# Side chains at the interface between a minibinder and a DUF2442 protein

The target is a bacterial protein containing a DUF2442 domain, and its designed partner is a 67-residue minibinder.

Target sequence: MRVPATAKENRSAGLTPNVPWRVIQVTPLSGYCLRVRFVDGTEGEVDMTGLVNRVQAGVFEKLRDRALFAQVTVSLGAVTWPGDIDLAPDAMYDEIRKNGKWVL

Starting binder sequence: HKELVFEALIDGYLFQILKDEENYTVIVRHNGKAAEQTIPVEDFEALDEEDVKMYMMMVKRRLKRLQ

Structure prediction before any mutation:
């Protein structure tokens, strides 16, 4: 993917991230839970138990397969699974900043 | 008056970035619908390529919720 050039000389000094809702680490926990860390150091948990076990879970129904759930990774700053399944990192960040966790 | 500075068609989604004196606007279009995000020039020009890709995916996710 080709994107517009940015002026590197105009970057902000210091350690403040330009996109604080970028996920940099995800770890699957027991059940359908995740621990996540954002580029600004924010950490929290995501509980997908309700979403995954809903009668009509949409694309997330596939994550009932524990082997697939365990393949979670970070792609372009978002929690992602094979099959183009992902969680919105901006919404996740807002919930974790507010409540320490996001219960779906 | 906005100038188109980037355009790409990826998996049927049309990504566009427009610029005027105050802002960049990231737009994603698909199936007759569109979503967008406006970002001040100084903030957008501080982004590296990966950050810009993440904004494009964020707008794509916003569009997908409309469909």
């Amino acid at each position: 993917m080709r994107v517009p050039a940015t002026a590197k000389e105009n970057r902000s000094a210091g350690l403040t991230p330009n996109v604080p809702w970028r996920v940099i680490q995800v770890t699957p926990l027991s059940g359908y839970c995740l621990r996540v860390r954002f580029v600004d150091g924010t950490e929290g948990e995501v509980d997908m138990t309700g979403l995954v076990n809903r009668v009509q879970a949409g694309v997330f129904e596939k994550l009932r397969d524990r082997a697939l759930f365990a393949q979670v990774t970070v792609s372009l700053g978002a929690v992602t699974w094979p099959g183009d399944i992902d969680l919105a990192p901006d919404a996740m960040y807002d919930e974790i900043r507010k409540n320490g966790k996001w219960v779906l | 008056h906005k100038e188109l500075v980037f355009e790409a068609l990826i998996d049927g989604y049309l990504f566009q970035i427009l610029k005027d004196e105050e802002n960049y606007t990231v737009i994603v279009r698909h199936n007759g619908k569109a979503a967008e995000q406006t970002i001040p020039v100084e903030d957008f020009e501080a982004l590296d390529e990966e950050d810009v890709k993440m904004y494009m995916m964020m707008v794509k996710r916003r569009l997908k919720r409309l469909q």

The site consists mostly of target loops: the N-terminal tail, the stretch from Asn18 to Arg22, and a patch between Leu76 and Asp90. No binding measurements inform what follows; every structure and outcome is a prediction.

Each candidate makes two changes to the reference, meaning the best binder so far. Changes carry forward only when a candidate becomes the new reference.

## The binder's second helix and the approach to it

Candidate 1 makes p.Asp48Glu in a loop and p.Met58Tyr in helix 2. The starting design has no reliable placement on the target, so its contacts are unknown. True or false: this candidate binds less tightly than the start.

Prediction: True, it binds less tightly. Its placement is also uncertain, leaving no contacts to explain why.

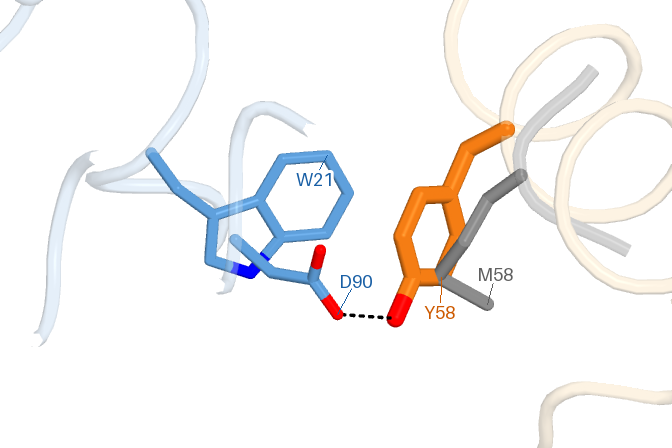
The change p.Met58Tyr with target Trp21 and Asp90, showing the old side chain in gray, the new in orange and target residues in blue. Each close-up shows one of several predicted models, with close polar atoms joined by dashes; the text counts only contacts that most of the models share.

Candidate 2 makes p.Ile10Val in strand 1 and p.Asp51Glu in helix 2, again with no known contacts beforehand. How would binding shift?

Prediction: It would probably strengthen greatly, and this becomes the reference. The binder now has a defined position, with its Glu51 against target Val19, while its Val10 makes no lasting contact. Glutamate's extra methylene may supply useful reach, but neither change can be credited alone.

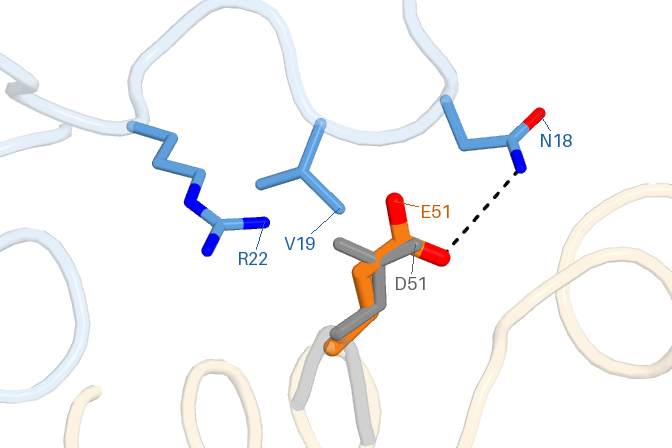
The change p.Asp51Glu with target Asn18, Val19 and Arg22.

Candidate 3 makes p.Ala46Leu in helix 1 and p.Tyr55Leu in helix 2. The alanine's backbone hydrogen-bonds to target Asn18, and the tyrosine rests against target Trp21. Would these changes help or hurt?

Prediction: Hurt, badly. The binder no longer docks convincingly. Leucine keeps the backbone groups at position 46 but cannot supply a flat ring at 55, so lost aromatic packing is a plausible cause.

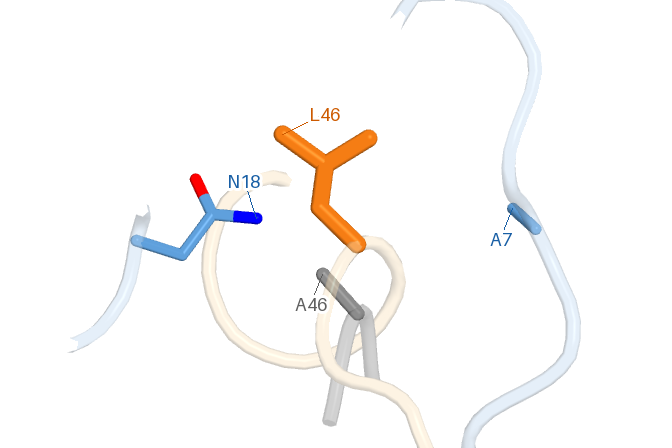
The change p.Ala46Leu with target Ala7 and Asn18.

Candidate 4 makes p.Leu47Ile and p.Glu50Asp. The loop leucine grazes target Asn18 and Val19; the helix 2 glutamate forms a salt bridge with target Arg22 and lies against target Leu76. Is this a tighter or a looser binder than the reference?

Prediction: Much looser. Binder Asp50 keeps the bridge, and binder Ile47 gains a backbone-to-backbone hydrogen bond with target Lys8. However, position 50 loses target Leu76, and binder Met54 loses target Val19. Preserving charge apparently does not make up for disturbed packing.

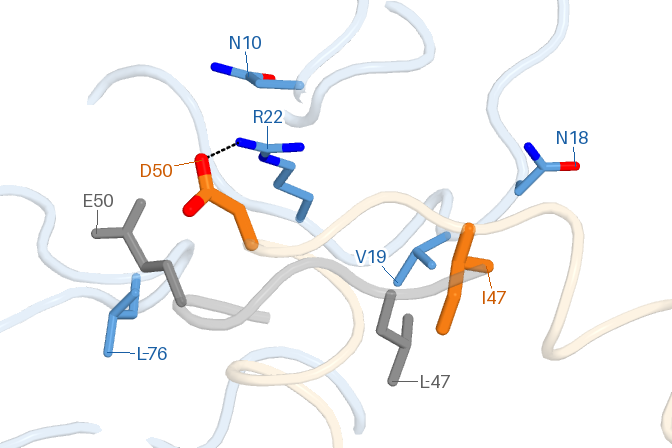
The changes p.Leu47Ile and p.Glu50Asp with target Asn18, Val19, Arg22 and Leu76.

Candidate 5 makes p.Leu47Phe at that same lightly engaged loop position, plus p.Arg61Lys in helix 2. The arginine lies against target Asp86 and Ala88, forming a salt bridge with the aspartate. True or false: binding is weaker than the reference's.

Prediction: True, far weaker, with no dependable bound arrangement. Lysine retains the charge but lacks arginine's broad hydrogen-bonding head; alternatively, phenylalanine may crowd the loop.

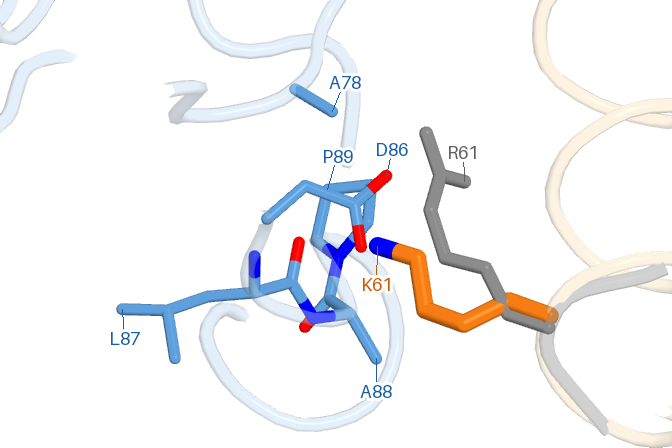
The change p.Arg61Lys, overlaid on the reference's pose, with target Asp86 and Ala88.

## Around target Trp21 and the N-terminal tail

Candidate 6 makes p.Met56Phe and p.Met58Ala in helix 2. Binder Met56 has no persistent target contact, while binder Met58 leans on target Trp21 and Asp90. How would binding respond?

Prediction: It would probably strengthen, and both changes enter the reference. Binder Phe56 still has no steady partner, and binder Ala58 only brushes the same two target residues. Contacts alone do not explain the gain. Alanine may relieve crowding or favor the helix, or phenylalanine may support the binder's fold.

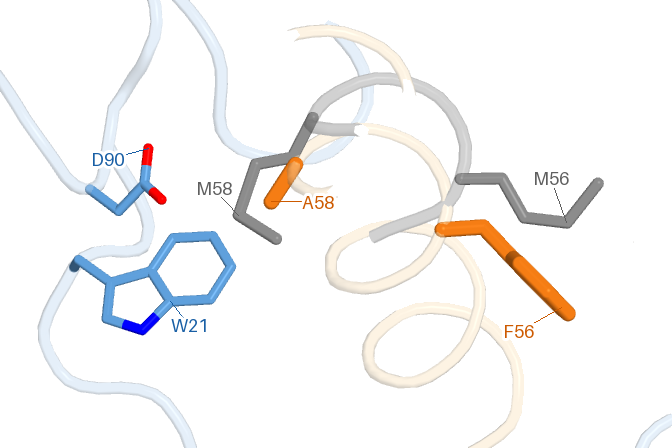
The changes p.Met58Ala and p.Met56Phe with target Trp21 and Asp90.

Candidate 7 makes p.Met54Val and p.Ala58Ile in helix 2. The methionine nestles among target Trp21, Arg22, Leu76 and Gly77; the alanine skims target Trp21 and Asp90. Would this help or hurt the interaction?

Prediction: Hurt, severely, leaving no trustworthy placement. Both replacements branch close to the backbone, which helices tend to disfavor, and valine probably cannot span the surface that methionine covers.

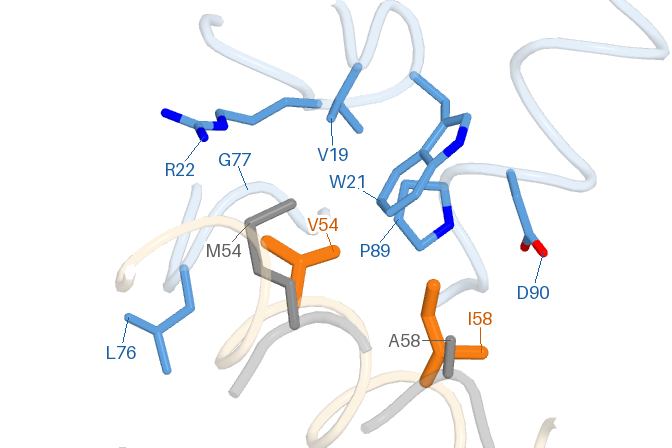
The changes p.Met54Val and p.Ala58Ile with target Trp21, Arg22, Leu76 and Asp90.

Candidate 8 makes p.Gln16Glu in strand 2 and p.Glu49Asn in helix 2. Neither original residue consistently touches the target. Is the result tighter or looser?

Prediction: Neither; affinity roughly matches the reference, which stays in place. The replacements also lack steady contacts, which probably explains why moving a charge matters so little here.

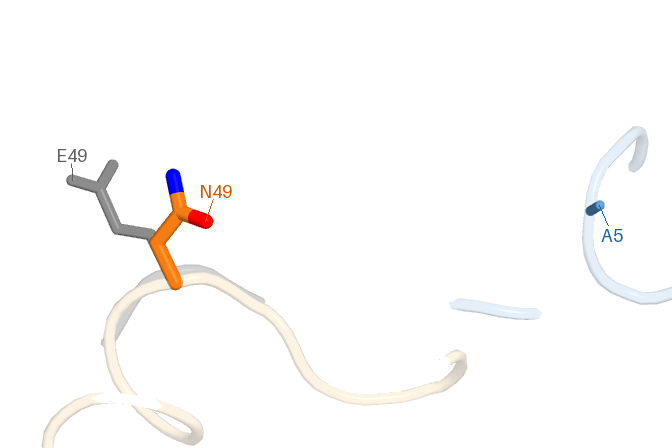
The change p.Glu49Asn with target Ala5.

Candidate 9 makes p.Ile17Trp in strand 2 and p.Phe44Trp in helix 1. Both original residues press against target Pro4. True or false: this candidate holds the target less tightly.

Prediction: True, much less tightly. Binder Trp17 reaches target Val3 as well as Pro4, but binder Trp44 has no stable contact, and binder Glu50 loses target Leu76. Two bulky rings may shift the fit enough to disturb packing elsewhere.

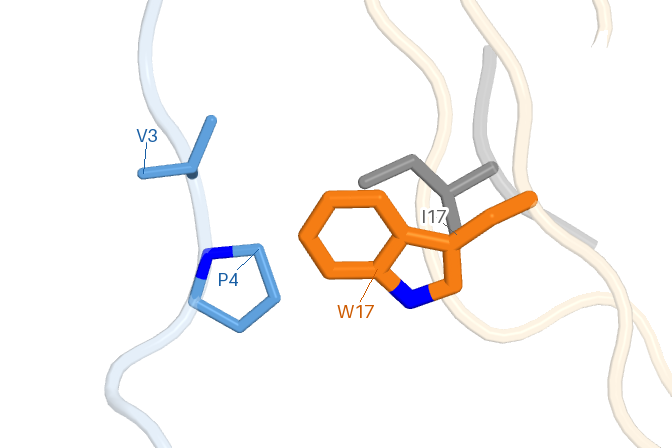
The change p.Ile17Trp with target Val3 and Pro4.

## Target Arg22, Asp86 and their neighbors

Candidate 10 makes p.Glu49Ser and p.Glu51His. Binder Glu49 has no regular partner, whereas binder Glu51 now both touches target Val19 and forms a salt bridge with target Arg22. Which way would binding move?

Prediction: It would likely weaken sharply, and the docking becomes uncertain. Since position 49 tolerates a change in candidate 8, suspicion falls on histidine, which cannot offer arginine a negative charge.

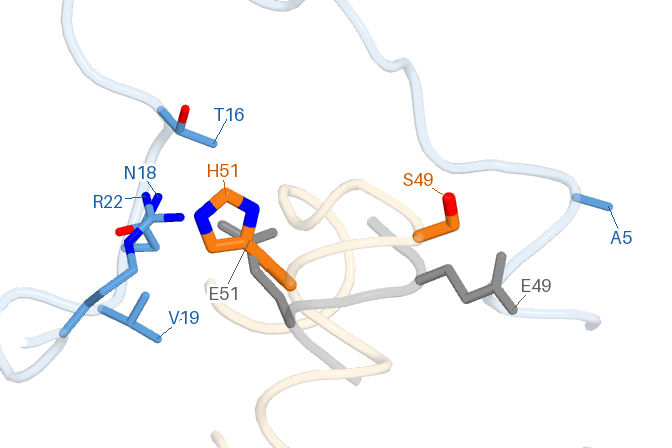
The changes p.Glu51His and p.Glu49Ser with target Ala5, Val19 and Arg22.

Candidate 11 makes p.Ala58Ile and p.Arg61Leu. The alanine lightly touches target Trp21 and Asp90; the arginine meets target Ala88 and pairs with target Asp86. Would these more hydrophobic residues help or hurt?

Prediction: Hurt, greatly. Binder Ile58 contacts target Trp21, Pro89 and Asp90, and binder Leu61 still meets target Asp86 and Ala88. Binder Leu47 and Met57 gain packing too. Yet the salt bridges from binder positions 51 and 61 disappear, binder Glu50 loses target Leu76, and binder Met54 loses target Gly77. The added packing seems a poor trade for those interactions.

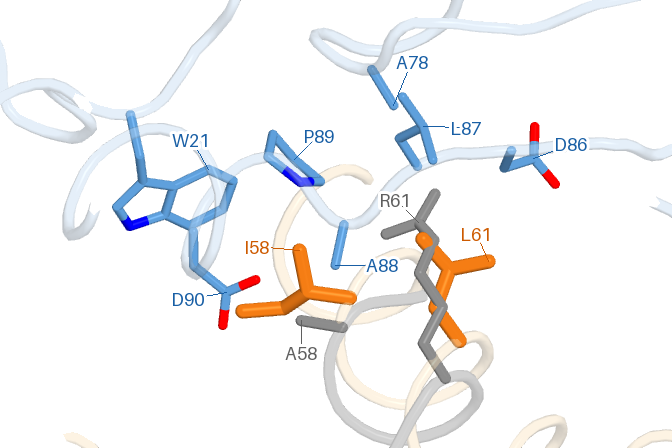
The changes p.Arg61Leu and p.Ala58Ile with target Trp21, Asp86, Ala88, Pro89 and Asp90.

Candidate 12 makes p.Ala46Trp and p.Tyr55Phe. The alanine bonds through its backbone to target Asn18, and the tyrosine sits against target Trp21. Relative to the reference, is binding tighter or looser?

Prediction: Looser. Both interactions survive, and binder Trp46 adds contacts from target Lys8 through Arg11, so the contacts offer no clear explanation. Pinning down a flexible stretch may carry a cost, or tyrosine's hydroxyl may matter.

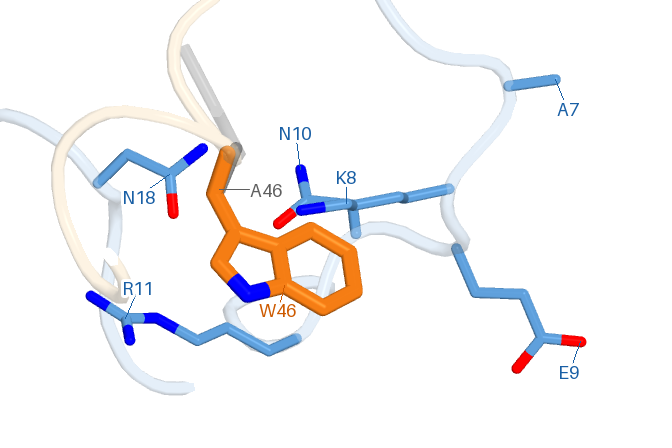
The change p.Ala46Trp with target Ala7 through Arg11 and Asn18.

Candidate 13 makes p.Glu51Leu and p.Tyr55Leu. The glutamate engages target Val19 and Arg22, and the tyrosine meets target Trp21. True or false: affinity falls below the reference's.

Prediction: True, far below, and no credible complex emerges. Leucine can reproduce neither the salt bridge nor the aromatic surface. Candidate 3 shares p.Tyr55Leu and fares similarly, which casts doubt on that change without isolating it.

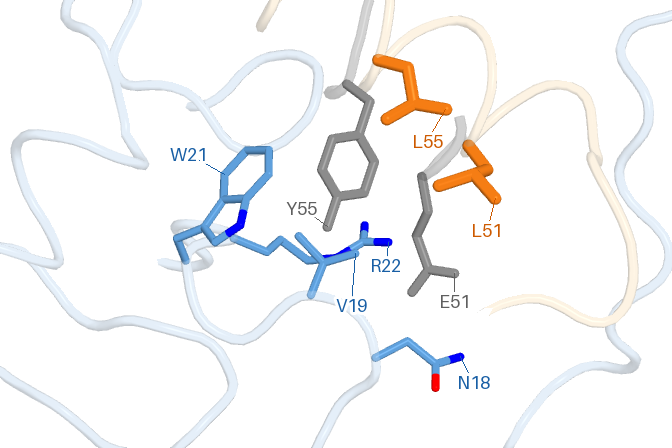
The changes p.Glu51Leu and p.Tyr55Leu, overlaid on the reference's pose, with target Val19, Trp21 and Arg22.

## The target's tail and the patch around its Leu76

Candidate 14 makes p.Phe6Val and p.Glu51Asp. The strand 1 phenylalanine covers target Arg2, Val3 and Pro4; the glutamate contacts target Val19 and Arg22. How would affinity shift?

Prediction: It would likely weaken. Binder Asp51 retains both the packing and the salt bridge, but binder Val6 reaches only target Pro4. Reduced coverage of the tail is the likelier cause, although the shorter acid may contribute.

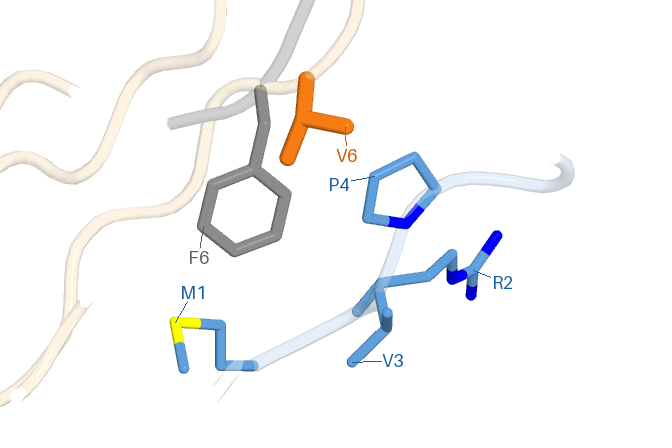
The change p.Phe6Val with target Met1 through Pro4.

Candidate 15 makes p.Phe44Tyr and p.Met54Trp. The phenylalanine touches target Pro4, and the methionine fits among target Trp21, Arg22, Leu76 and Gly77. Would the pair help or hurt?

Prediction: Hurt, by a wide margin, and the binder cannot be placed reliably. A rigid indole may be too large for methionine's space, while tyrosine brings a polar hydroxyl to a nonpolar contact.

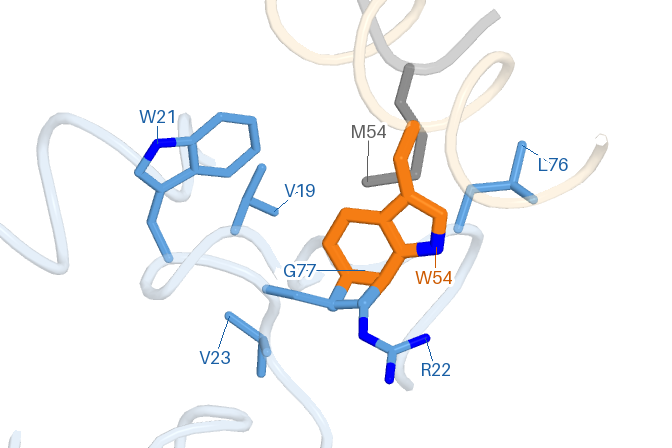
The change p.Met54Trp with target Trp21, Arg22, Leu76 and Gly77.

Candidate 16 makes p.Leu47Glu and p.Glu51Trp. The leucine grazes target Thr6, Ala7, Asn18 and Val19; the glutamate meets target Val19 and bridges to target Arg22. Is this binder tighter or looser?

Prediction: Far looser, with no well-defined docking. Tryptophan removes a charged partner for target Arg22 and adds bulk, and a new acid in the binder's loop apparently cannot compensate.

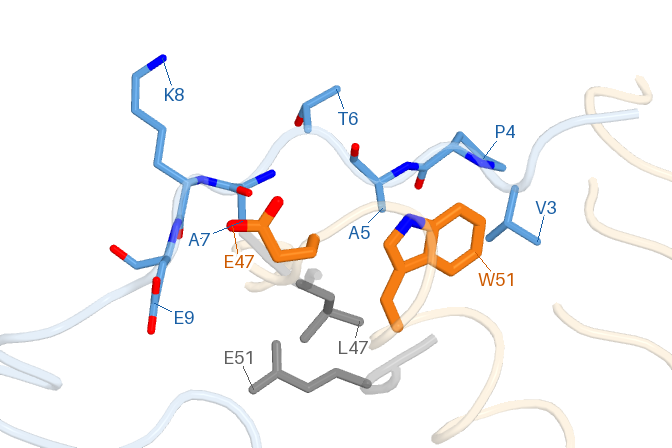
The changes p.Glu51Trp and p.Leu47Glu, overlaid on the reference's pose, with target Val3 through Glu9.

Candidate 17 makes p.Glu49Asp and p.Met54Tyr. The glutamate lacks a lasting contact, while the methionine spans target Trp21, Arg22, Leu76 and Gly77. True or false: this candidate binds less tightly than the reference.

Prediction: True, much less tightly, and its position on the target is unresolved. The change at 49 is conservative, so the likelier problem is a stiff ring replacing flexible methionine.

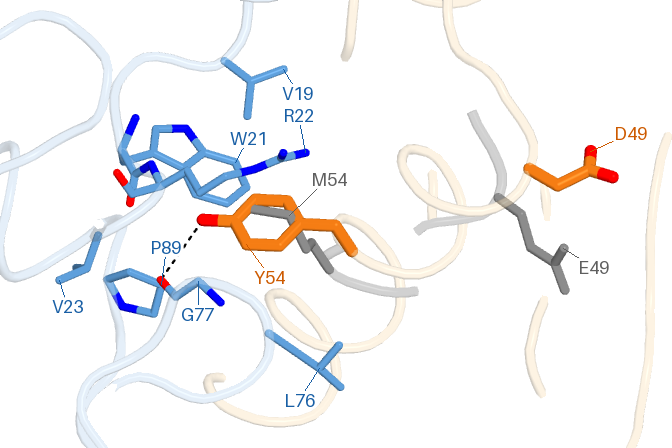
The changes p.Met54Tyr and p.Glu49Asp with target Trp21, Arg22, Leu76 and Gly77.

## The whole interface

The best design is candidate 6, carrying p.Ile10Val, p.Asp51Glu, p.Met56Phe and p.Met58Ala. Its interface is confidently modelled, and its predicted binding is far stronger than the starting design's.

Final binder sequence: HKELVFEALVDGYLFQILKDEENYTVIVRHNGKAAEQTIPVEDFEALDEEEVKMYFMAVKRRLKRLQ

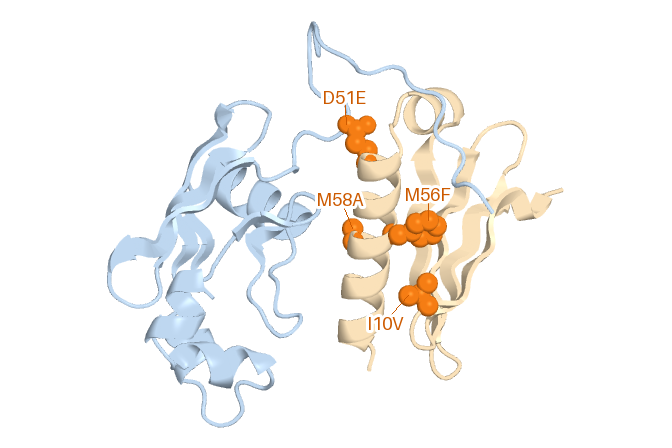
The final complex, with the target in pale blue, the binder in pale orange and side chains that differ from the start as orange spheres.

The predictions favor an interface carried by the binder's second helix, though paired changes make each preference an inference. At its center, flexible, unbranched Met54 fits against target Trp21, Arg22, Leu76 and Gly77. Binder Glu50 and Glu51 provide long acidic side chains for target Arg22, and binder Arg61 pairs with target Asp86. Beside target Trp21, the favored binder combination is aromatic Tyr55 and small Ala58.

The target's tail appears to want hydrophobic partners, supplied by binder Phe6, Ile17, Phe44 and Val52. Binder Ala46 adds a backbone hydrogen bond to target Asn18, and binder Lys53 rests against target Leu76.

The predictions argue against rings or valine at binder position 54, losing the charge at 51 or 61, leucine at 55, isoleucine at 58, and tryptophans at both 17 and 44. They favor keeping the salt bridges and the central fit over simply adding contacts.